The surface of pseudoazurin covered by this antibody Fv is made mostly of loops and short helical stretches, where a nonpolar patch of valine, alanine, methionine and proline lies among lysines, a glutamate and an asparagine. All structures and binding changes described here are computed rather than measured.

Target: MLNKGAAGAMVFEPSFTKIAPGDTITFVPTDKSHNVEAFKGLIPEGATQFKSKPNEQVQIKFDAPGAYVIKCTPHVAMGMVALVQVGDAPANLEAIKTAELPNMVRKRLDADIAKITQ

Starting Fv: VH: QVQLVQSGAEVKKPGASVKVSCKGSGYTFTDQFIHWVRQAPGQRLEWIGEIDPLVNLPKYNQKFKGRVTLTVDISASTAYMELSSLRSEDTAVYYCARFYYDDEGVIGLDIWGQGTLVTVSS VL: DVVMTQSPLSLPVTPGEPASISCRSSQSLLFDDEFEFLNWYLQKPGQSPQLLIYGASNRHSGVPDRFSGSGSGTDFTLKISRVEAEDVGVYYCMQDYLAPFTFGQGTKVEIK

Structure prediction before any mutation:
Amino acid sequence: MLNKGAAGAMVFEPSFTKIAPGDTITFVPTDKSHNVEAFKGLIPEGATQFKSKPNEQVQIKFDAPGAYVIKCTPHVAMGMVALVQVGDAPANLEAIKTAELPNMVRKRLDADIAKITQ
Amino acid sequence: QVQLVQSGAEVKKPGASVKVSCKGSGYTFTDQFIHWVRQAPGQRLEWIGEIDPLVNLPKYNQKFKGRVTLTVDISASTAYMELSSLRSEDTAVYYCARFYYDDEGVIGLDIWGQGTLVTVSS
Amino acid sequence: DVVMTQSPLSLPVTPGEPASISCRSSQSLLFDDEFEFLNWYLQKPGQSPQLLIYGASNRHSGVPDRFSGSGSGTDFTLKISRVEAEDVGVYYCMQDYLAPFTFGQGTKVEIK
Repeated sequence: MLNKGAAGAMVFEPSFTKIAPGDTITFVPTDKSHNVEAFKGLIPEGATQFKSKPNEQVQIKFDAPGAYVIKCTPHVAMGMVALVQVGDAPANLEAIKTAELPNMVRKRLDADIAKITQ
Repeated sequence: QVQLVQSGAEVKKPGASVKVSCKGSGYTFTDQFIHWVRQAPGQRLEWIGEIDPLVNLPKYNQKFKGRVTLTVDISASTAYMELSSLRSEDTAVYYCARFYYDDEGVIGLDIWGQGTLVTVSS
Repeated sequence: DVVMTQSPLSLPVTPGEPASISCRSSQSLLFDDEFEFLNWYLQKPGQSPQLLIYGASNRHSGVPDRFSGSGSGTDFTLKISRVEAEDVGVYYCMQDYLAPFTFGQGTKVEIK
């Protein structure tokens, strides 16, 4: 979680990650004032909601297959989002593609969606 | 002292191009976006586009599709707006503005340039 | 495009009295149940616009506390509790939710 990265200000790096169901991701607060939160409505059906405290390193286990949009709560309006693909061919991808989202969120999320594999 | 200083007024003929500069000072230029907004006489403000100077990445109002180009020169802390194929309807005051955010969230267009009058007449 | 509609377009006021300006958007500006993408600007005669309110209700630094913003979703209000002579100018609401970002028509506030 970074204040500045290759894609601009307020970014996750990497912003896209593909894992298997049951795998864990460690979210590292490299810069201060960032957290991770599951983007409500943009995670797979049956997935567990989560929200970390600011500056907290957390490990999140991803059991439900599908696509997960992850946000930094205070910086989501700047487009501070990440996309985690759990398994193949995420069933909820169309919902993520068509969600009405602010300018920068849509832009950064679409760049990550282009990396989805079937 | 955070400020944006724009280049001076321009008079152009239809079909020409204009390039307006916007120099930022008093802050780290790559930390914030630069937006461009214009105001024709007696009319509301109209958004032209934005640019992220950190990655030199613009986004445009589709109304200006193919006619506007936004660029930055980071070493000079200066943003540029170029508008081509000028029409009389493009007569307006053109503003640059800083889009500000901090570690607590997004704020908005907190600092504006003084404006640049562009007059298009035959 | 998101259409922003202000009312009234002209507002003559007596110094010391309250003023209220309405702004309506053609779609909700609420994101993530928390963020309102609605800002208010004042353009004084002969000057560039200046930010007054961001996120519908937050006063920008240096803005007097007689200015307040309220509302959510599609309906927003700017209030001036006691108008002063320096408050004359044109007030604009702006949405920064969807590009192209759009402004209201403006409300001209003047002393009568």

Binder residues are marked HC (heavy chain) or LC (light chain), and unmarked residues belong to the target. Numbering is sequential along each chain.

LC Y97H, in CDR-L3, gives a predicted loss against the starting Fv, which is the initial working design. LC Tyr97 lies against Leu101 and Pro102, hydrogen-bonds to the Glu100 backbone and shares a main-chain hydrogen bond with Asn103. The mutant cannot be placed reliably, but histidine's smaller, more polar ring may cover this patch poorly.

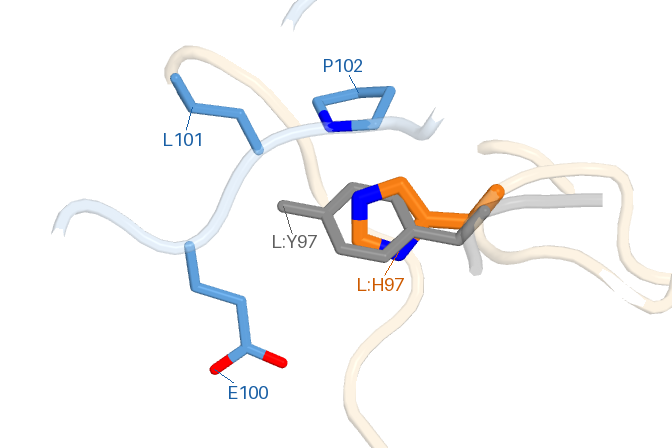
LC Y97H beside Glu100, Leu101 and Pro102, with the old side chain gray, the new one orange and target residues blue. The close-ups each come from a single predicted structure, whose polar contacts are dashed; the text counts only contacts that most of the models share.

LC F31Y, in CDR-L1, is disfavored by the calculation. The phenylalanine sits among Phe39, Val76, Pro102 and Val105, all nonpolar. The tyrosine's position is uncertain, though burying its hydroxyl here without a partner would plausibly be costly.

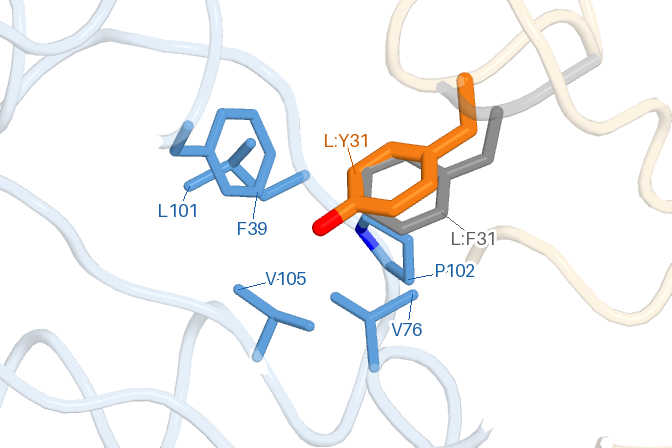
LC F31Y with Phe39, Val76, Leu101, Pro102 and Val105.

LC Y97L comes out as a predicted loss. Leucine is hydrophobic but lacks the flat ring that meets Leu101 and Pro102, as well as the hydroxyl. No dependable model of the mutant emerges, yet the result suggests that hydrophobicity alone is not enough.

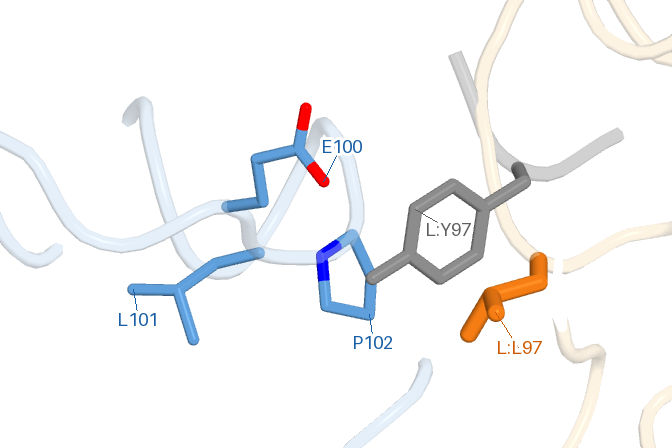
LC Y97L near Glu100, Leu101 and Pro102.

For LC F101S, also in CDR-L3, the prediction is a loss. The original ring rests against Asn103. Serine is probably too short to replace that surface, although its contacts are unresolved.

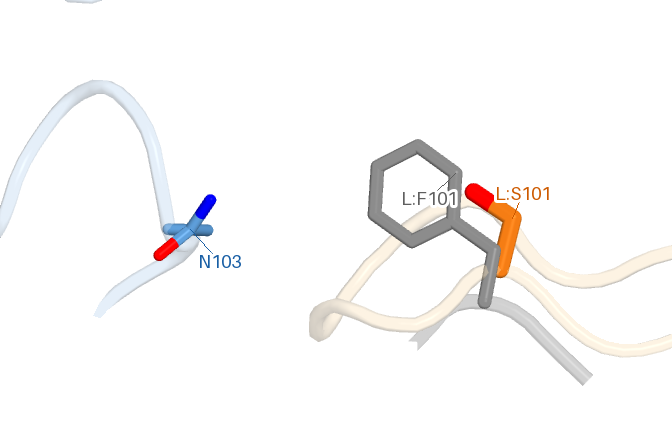
LC F101S next to Asn103.

LC F101T is likewise disfavored by the calculation. Threonine adds a methyl group to serine, but again there is no trustworthy pose. Both results hint that a small polar residue cannot stand in for the ring beside Asn103.

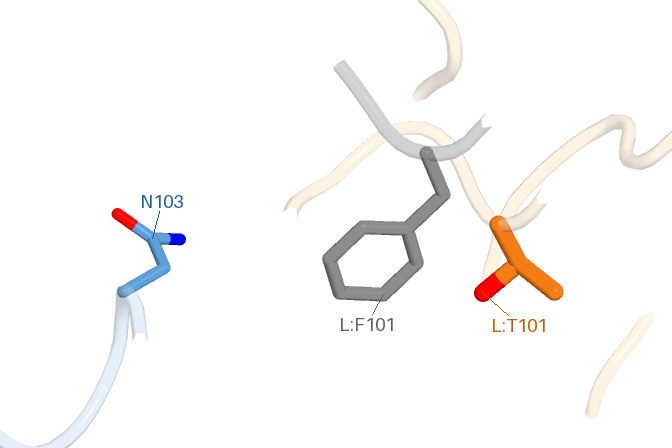
LC F101T next to Asn103.

HC G105Q, in CDR-H3, brings a predicted gain and enters the working design. The glycine only grazes Pro74, and the glutamine only grazes Met78, so the contacts do not explain the improvement.

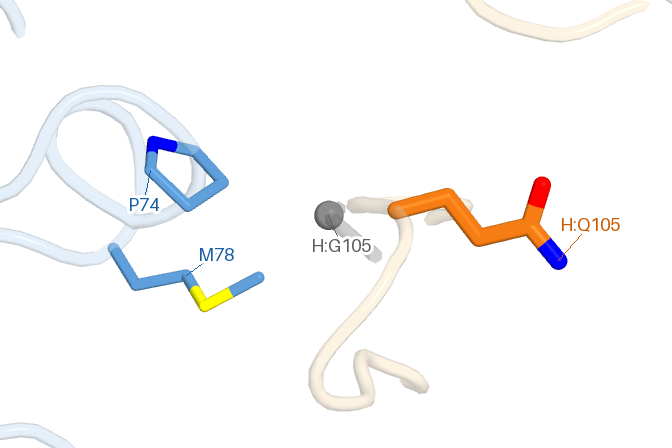
HC G105Q with Pro74 and Met78.

HC D103S/LC D32W produces a large predicted loss and is dropped. In the working design, HC Asp103 of CDR-H3 has a backbone hydrogen bond with His75, and LC Asp32 of CDR-L1 forms a salt bridge with Lys71. The mutant's pose is uncertain. Tryptophan cannot keep the charge pair and adds considerable bulk, but its effect cannot be separated from the serine's.

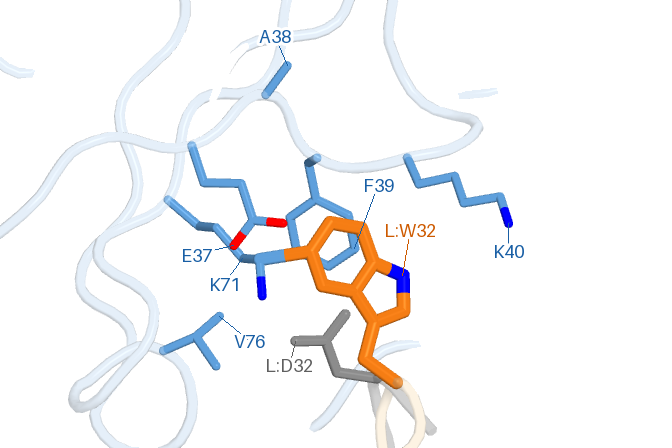
LC D32W among Glu37, Ala38, Phe39, Lys40, Lys71 and Val76.

HC Y101L/LC Y97F is favored by the calculation, and both substitutions are carried forward. In CDR-H3, HC Leu101 keeps the tyrosine's contact with Met78 but not with Ala9. LC Phe97 gives up the bond to Glu100 while preserving the packing on Leu101 and Pro102 and the main-chain bond with Asn103. Elsewhere, LC Phe31 reaches Leu101 and LC Asp32 reaches Val76, while HC Leu54 leaves Lys4 and HC Asp103 loses its bond with His75. Neither substitution can be credited alone, but comparison with LC Y97H and LC Y97L suggests that the six-membered ring matters more than its hydroxyl.

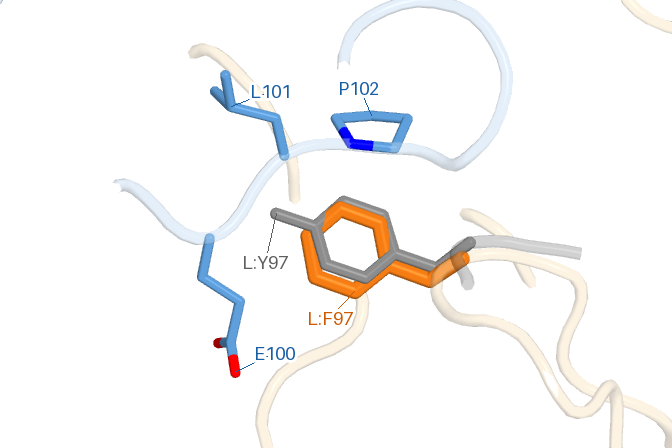
LC Y97F beside Glu100, Leu101 and Pro102.

HC D31N, in CDR-H1, leaves predicted binding about level and is not kept. The aspartate's salt bridge with Lys4 disappears, and asparagine finds no lasting contact. That charge pair seems to add little, perhaps because water competes for both partners.

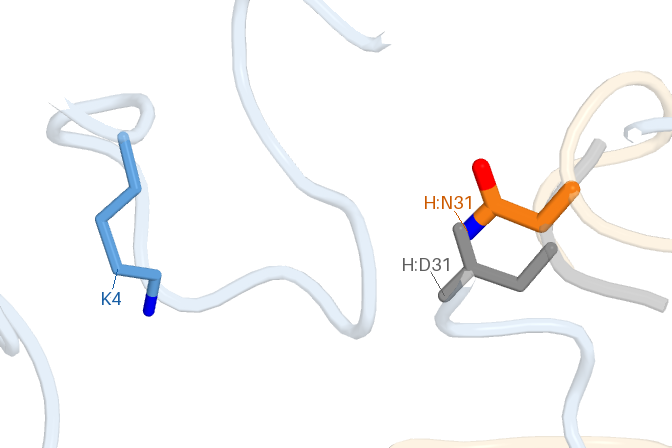
HC D31N with Lys4.

HC V106P, in CDR-H3, yields a predicted loss. Valine covers Ala77 and Met78, whereas proline meets only Ala77. LC Phe31 also parts from Leu101, and LC Phe35 from Val76, suggesting that proline's constrained backbone disturbs the neighboring light-chain fit.

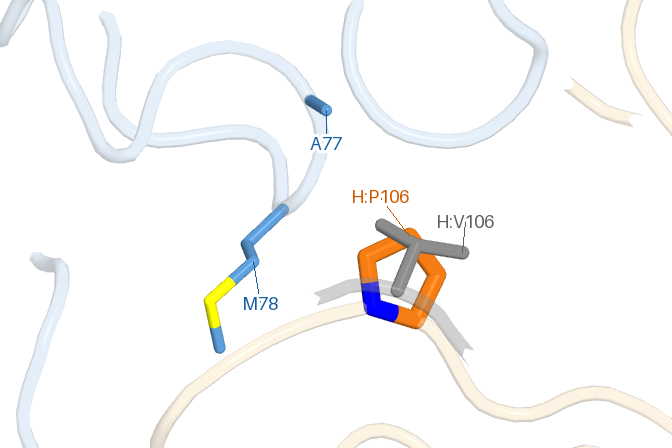
HC V106P against Ala77 and Met78.

With HC F33D, in CDR-H1, there is a predicted gain, and the working design takes it on. The ring had lain against Met104 and Lys107, and the aspartate instead forms a salt bridge with Lys107. HC Leu54 picks up Ala7, while LC Phe31 loses Val105 and LC Asp32 loses Val76. Pairing with this lysine's charge appears to be worth more than the ring's packing.

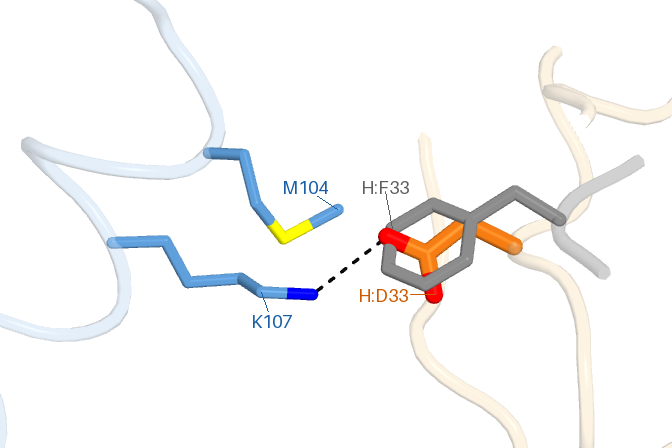
HC F33D with Met104 and Lys107.

HC L54H/LC Q27K makes no appreciable predicted difference and is left out. In CDR-H2, histidine trades the leucine's contact with Ala7 for packing on Ala6 and a hydrogen bond to its backbone. In CDR-L1, lysine lies along Glu100 and replaces the glutamine's hydrogen bond with a salt bridge. The new interactions may simply match the old, or the two effects may cancel.

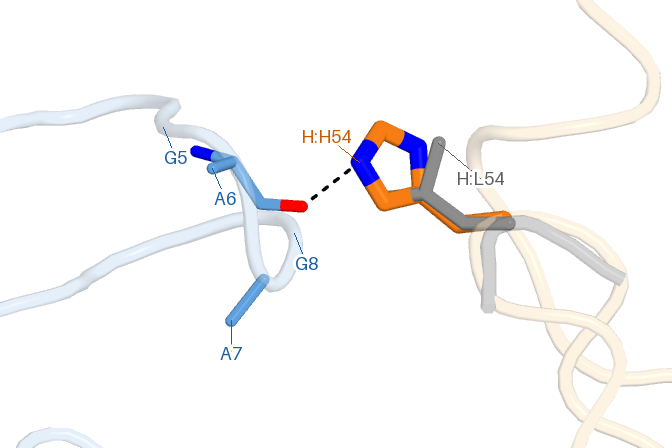
HC L54H along Gly5, Ala6, Ala7 and Gly8.

HC D103E is neutral in the calculation, so the aspartate stays. By now it only brushes Met10, His75 and Met78. Glutamate just brushes Met78, and LC Asp32 regains Val76. Lengthening such a loosely engaged acid would be expected to matter little.

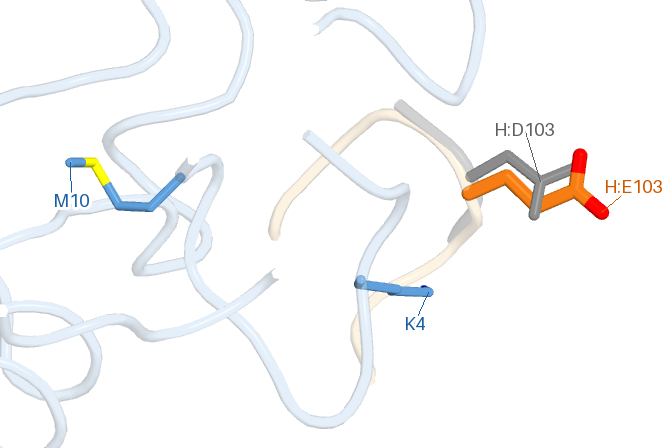
HC D103E with Lys4 and Met10.

LC F31L/F101R is strongly disfavored by the calculation. LC Leu31 retains Val76 and Pro102 but no longer reaches Phe39, Ala77 or Leu101. LC Arg101 still lies against Asn103, yet HC Glu50 and HC Lys59 lose their hydrogen bonds to that residue, and LC Phe97 slips off Leu101. New contacts (HC Asp52 with Lys107, HC Leu101 with Met78, LC Asp96 with Asn103) do not compensate. Thinner nonpolar packing and a disturbed network around Asn103 could both contribute.

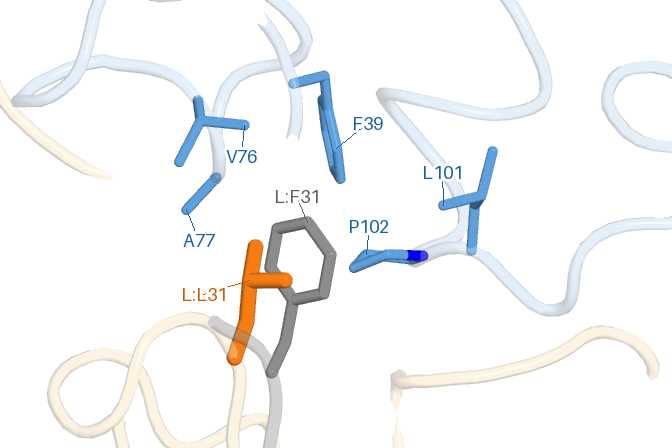
LC F31L among Phe39, Val76, Ala77, Leu101 and Pro102.

HC E104Y/V106P, both in CDR-H3, results in a predicted loss. Tyrosine forfeits the glutamate's hydrogen bond to His75 and scarcely meets Pro74 and Met78. Proline again loses Met78, with the same light-chain contacts missing, although HC Leu101 now rests on that methionine. Because proline is disfavored alone, the tyrosine's share is unclear.

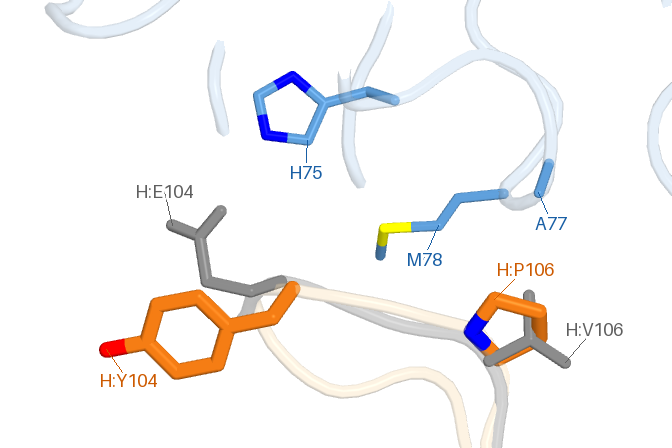
HC E104Y/V106P with His75, Ala77 and Met78.

After HC V106A, predicted binding is essentially unchanged, and valine is retained. Alanine hardly reaches Ala77 and Met78, LC Phe31 loses Ala77, and HC Leu101 settles on Met78. Since the valine's packing can be shed so cheaply, proline's penalty more likely comes from its effect on the loop.

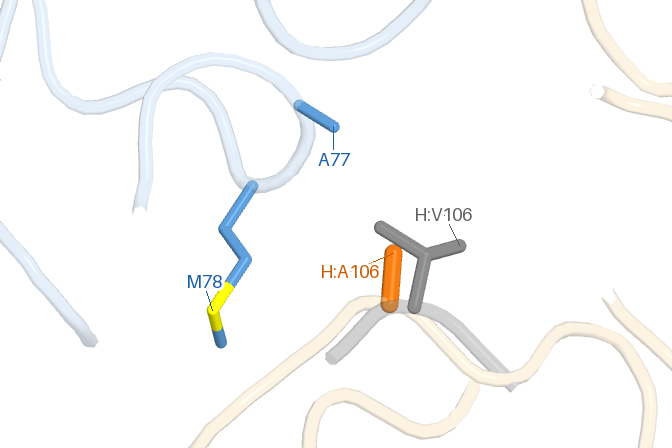
HC V106A beside Ala77 and Met78.

LC F31D/F35W, both in CDR-L1, leads to a large predicted loss. Aspartate only skims Val76, Ala77 and Pro102, leaving the patch that LC Phe31 had covered. LC Trp35 keeps Ala77 but loses Val76. LC Phe97 comes away from Leu101, while HC Asp52 gains contact with Lys107. A charge facing nonpolar surface is a likely cause, though the bulkier tryptophan may add to it.

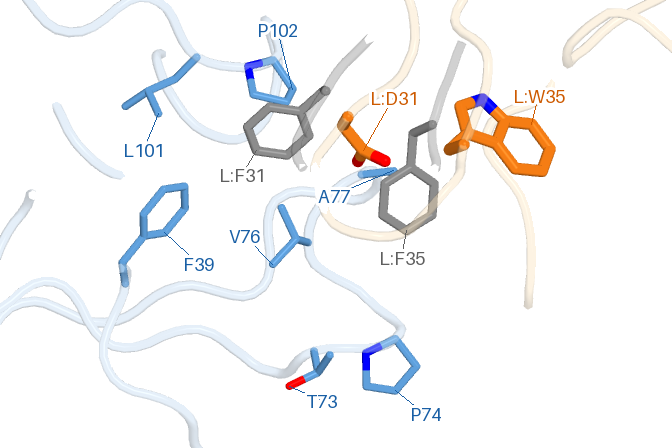
LC F31D/F35W with Phe39, Val76, Ala77, Leu101 and Pro102.

The best design overall carries HC F33D/Y101L/G105Q and LC Y97F, a large predicted gain over the start, and its interface is modelled with confidence.

Final Fv: VH: QVQLVQSGAEVKKPGASVKVSCKGSGYTFTDQDIHWVRQAPGQRLEWIGEIDPLVNLPKYNQKFKGRVTLTVDISASTAYMELSSLRSEDTAVYYCARFYLDDEQVIGLDIWGQGTLVTVSS VL: DVVMTQSPLSLPVTPGEPASISCRSSQSLLFDDEFEFLNWYLQKPGQSPQLLIYGASNRHSGVPDRFSGSGSGTDFTLKISRVEAEDVGVYYCMQDFLAPFTFGQGTKVEIK

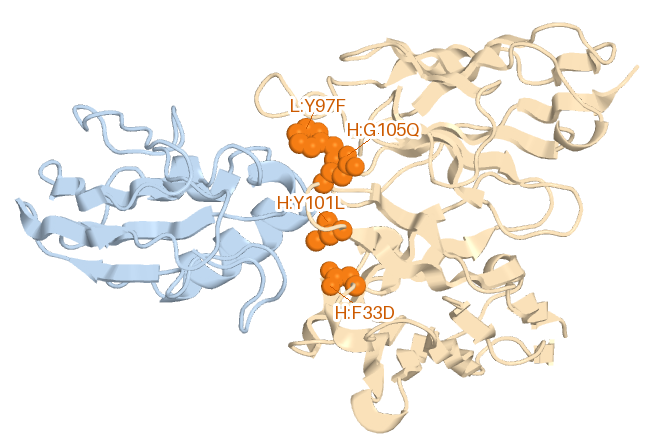
The whole final complex, with the target pale blue, the binder pale orange and the side chains that differ from the start as orange spheres.

Against this target, the predictions favor light-chain aromatic rings over the nonpolar surface of Phe39, Val76, Ala77, Leu101 and Pro102. LC Phe31 and LC Phe97 appear central, with LC Phe35 and LC Phe37 alongside. Asn103 is best served by the ring of LC Phe101, with hydrogen bonds from HC Glu50, HC Lys59 and the LC Phe97 backbone. An acid is favored at HC 33, where it joins HC Asp52 in pairing with Lys107, and LC Asp32 is probably worth keeping opposite Lys71. Glutamine is preferred to glycine at HC 105 for unclear reasons, and leucine at HC 101 is supported only together with LC Phe97.

The calculation tolerates asparagine at HC 31, glutamate at HC 103 and alanine at HC 106. It argues against proline at HC 106, small polar residues at LC 101, histidine or leucine at LC 97, and an added hydroxyl at LC 31, where the paired substitutions also warn against a smaller or charged side chain.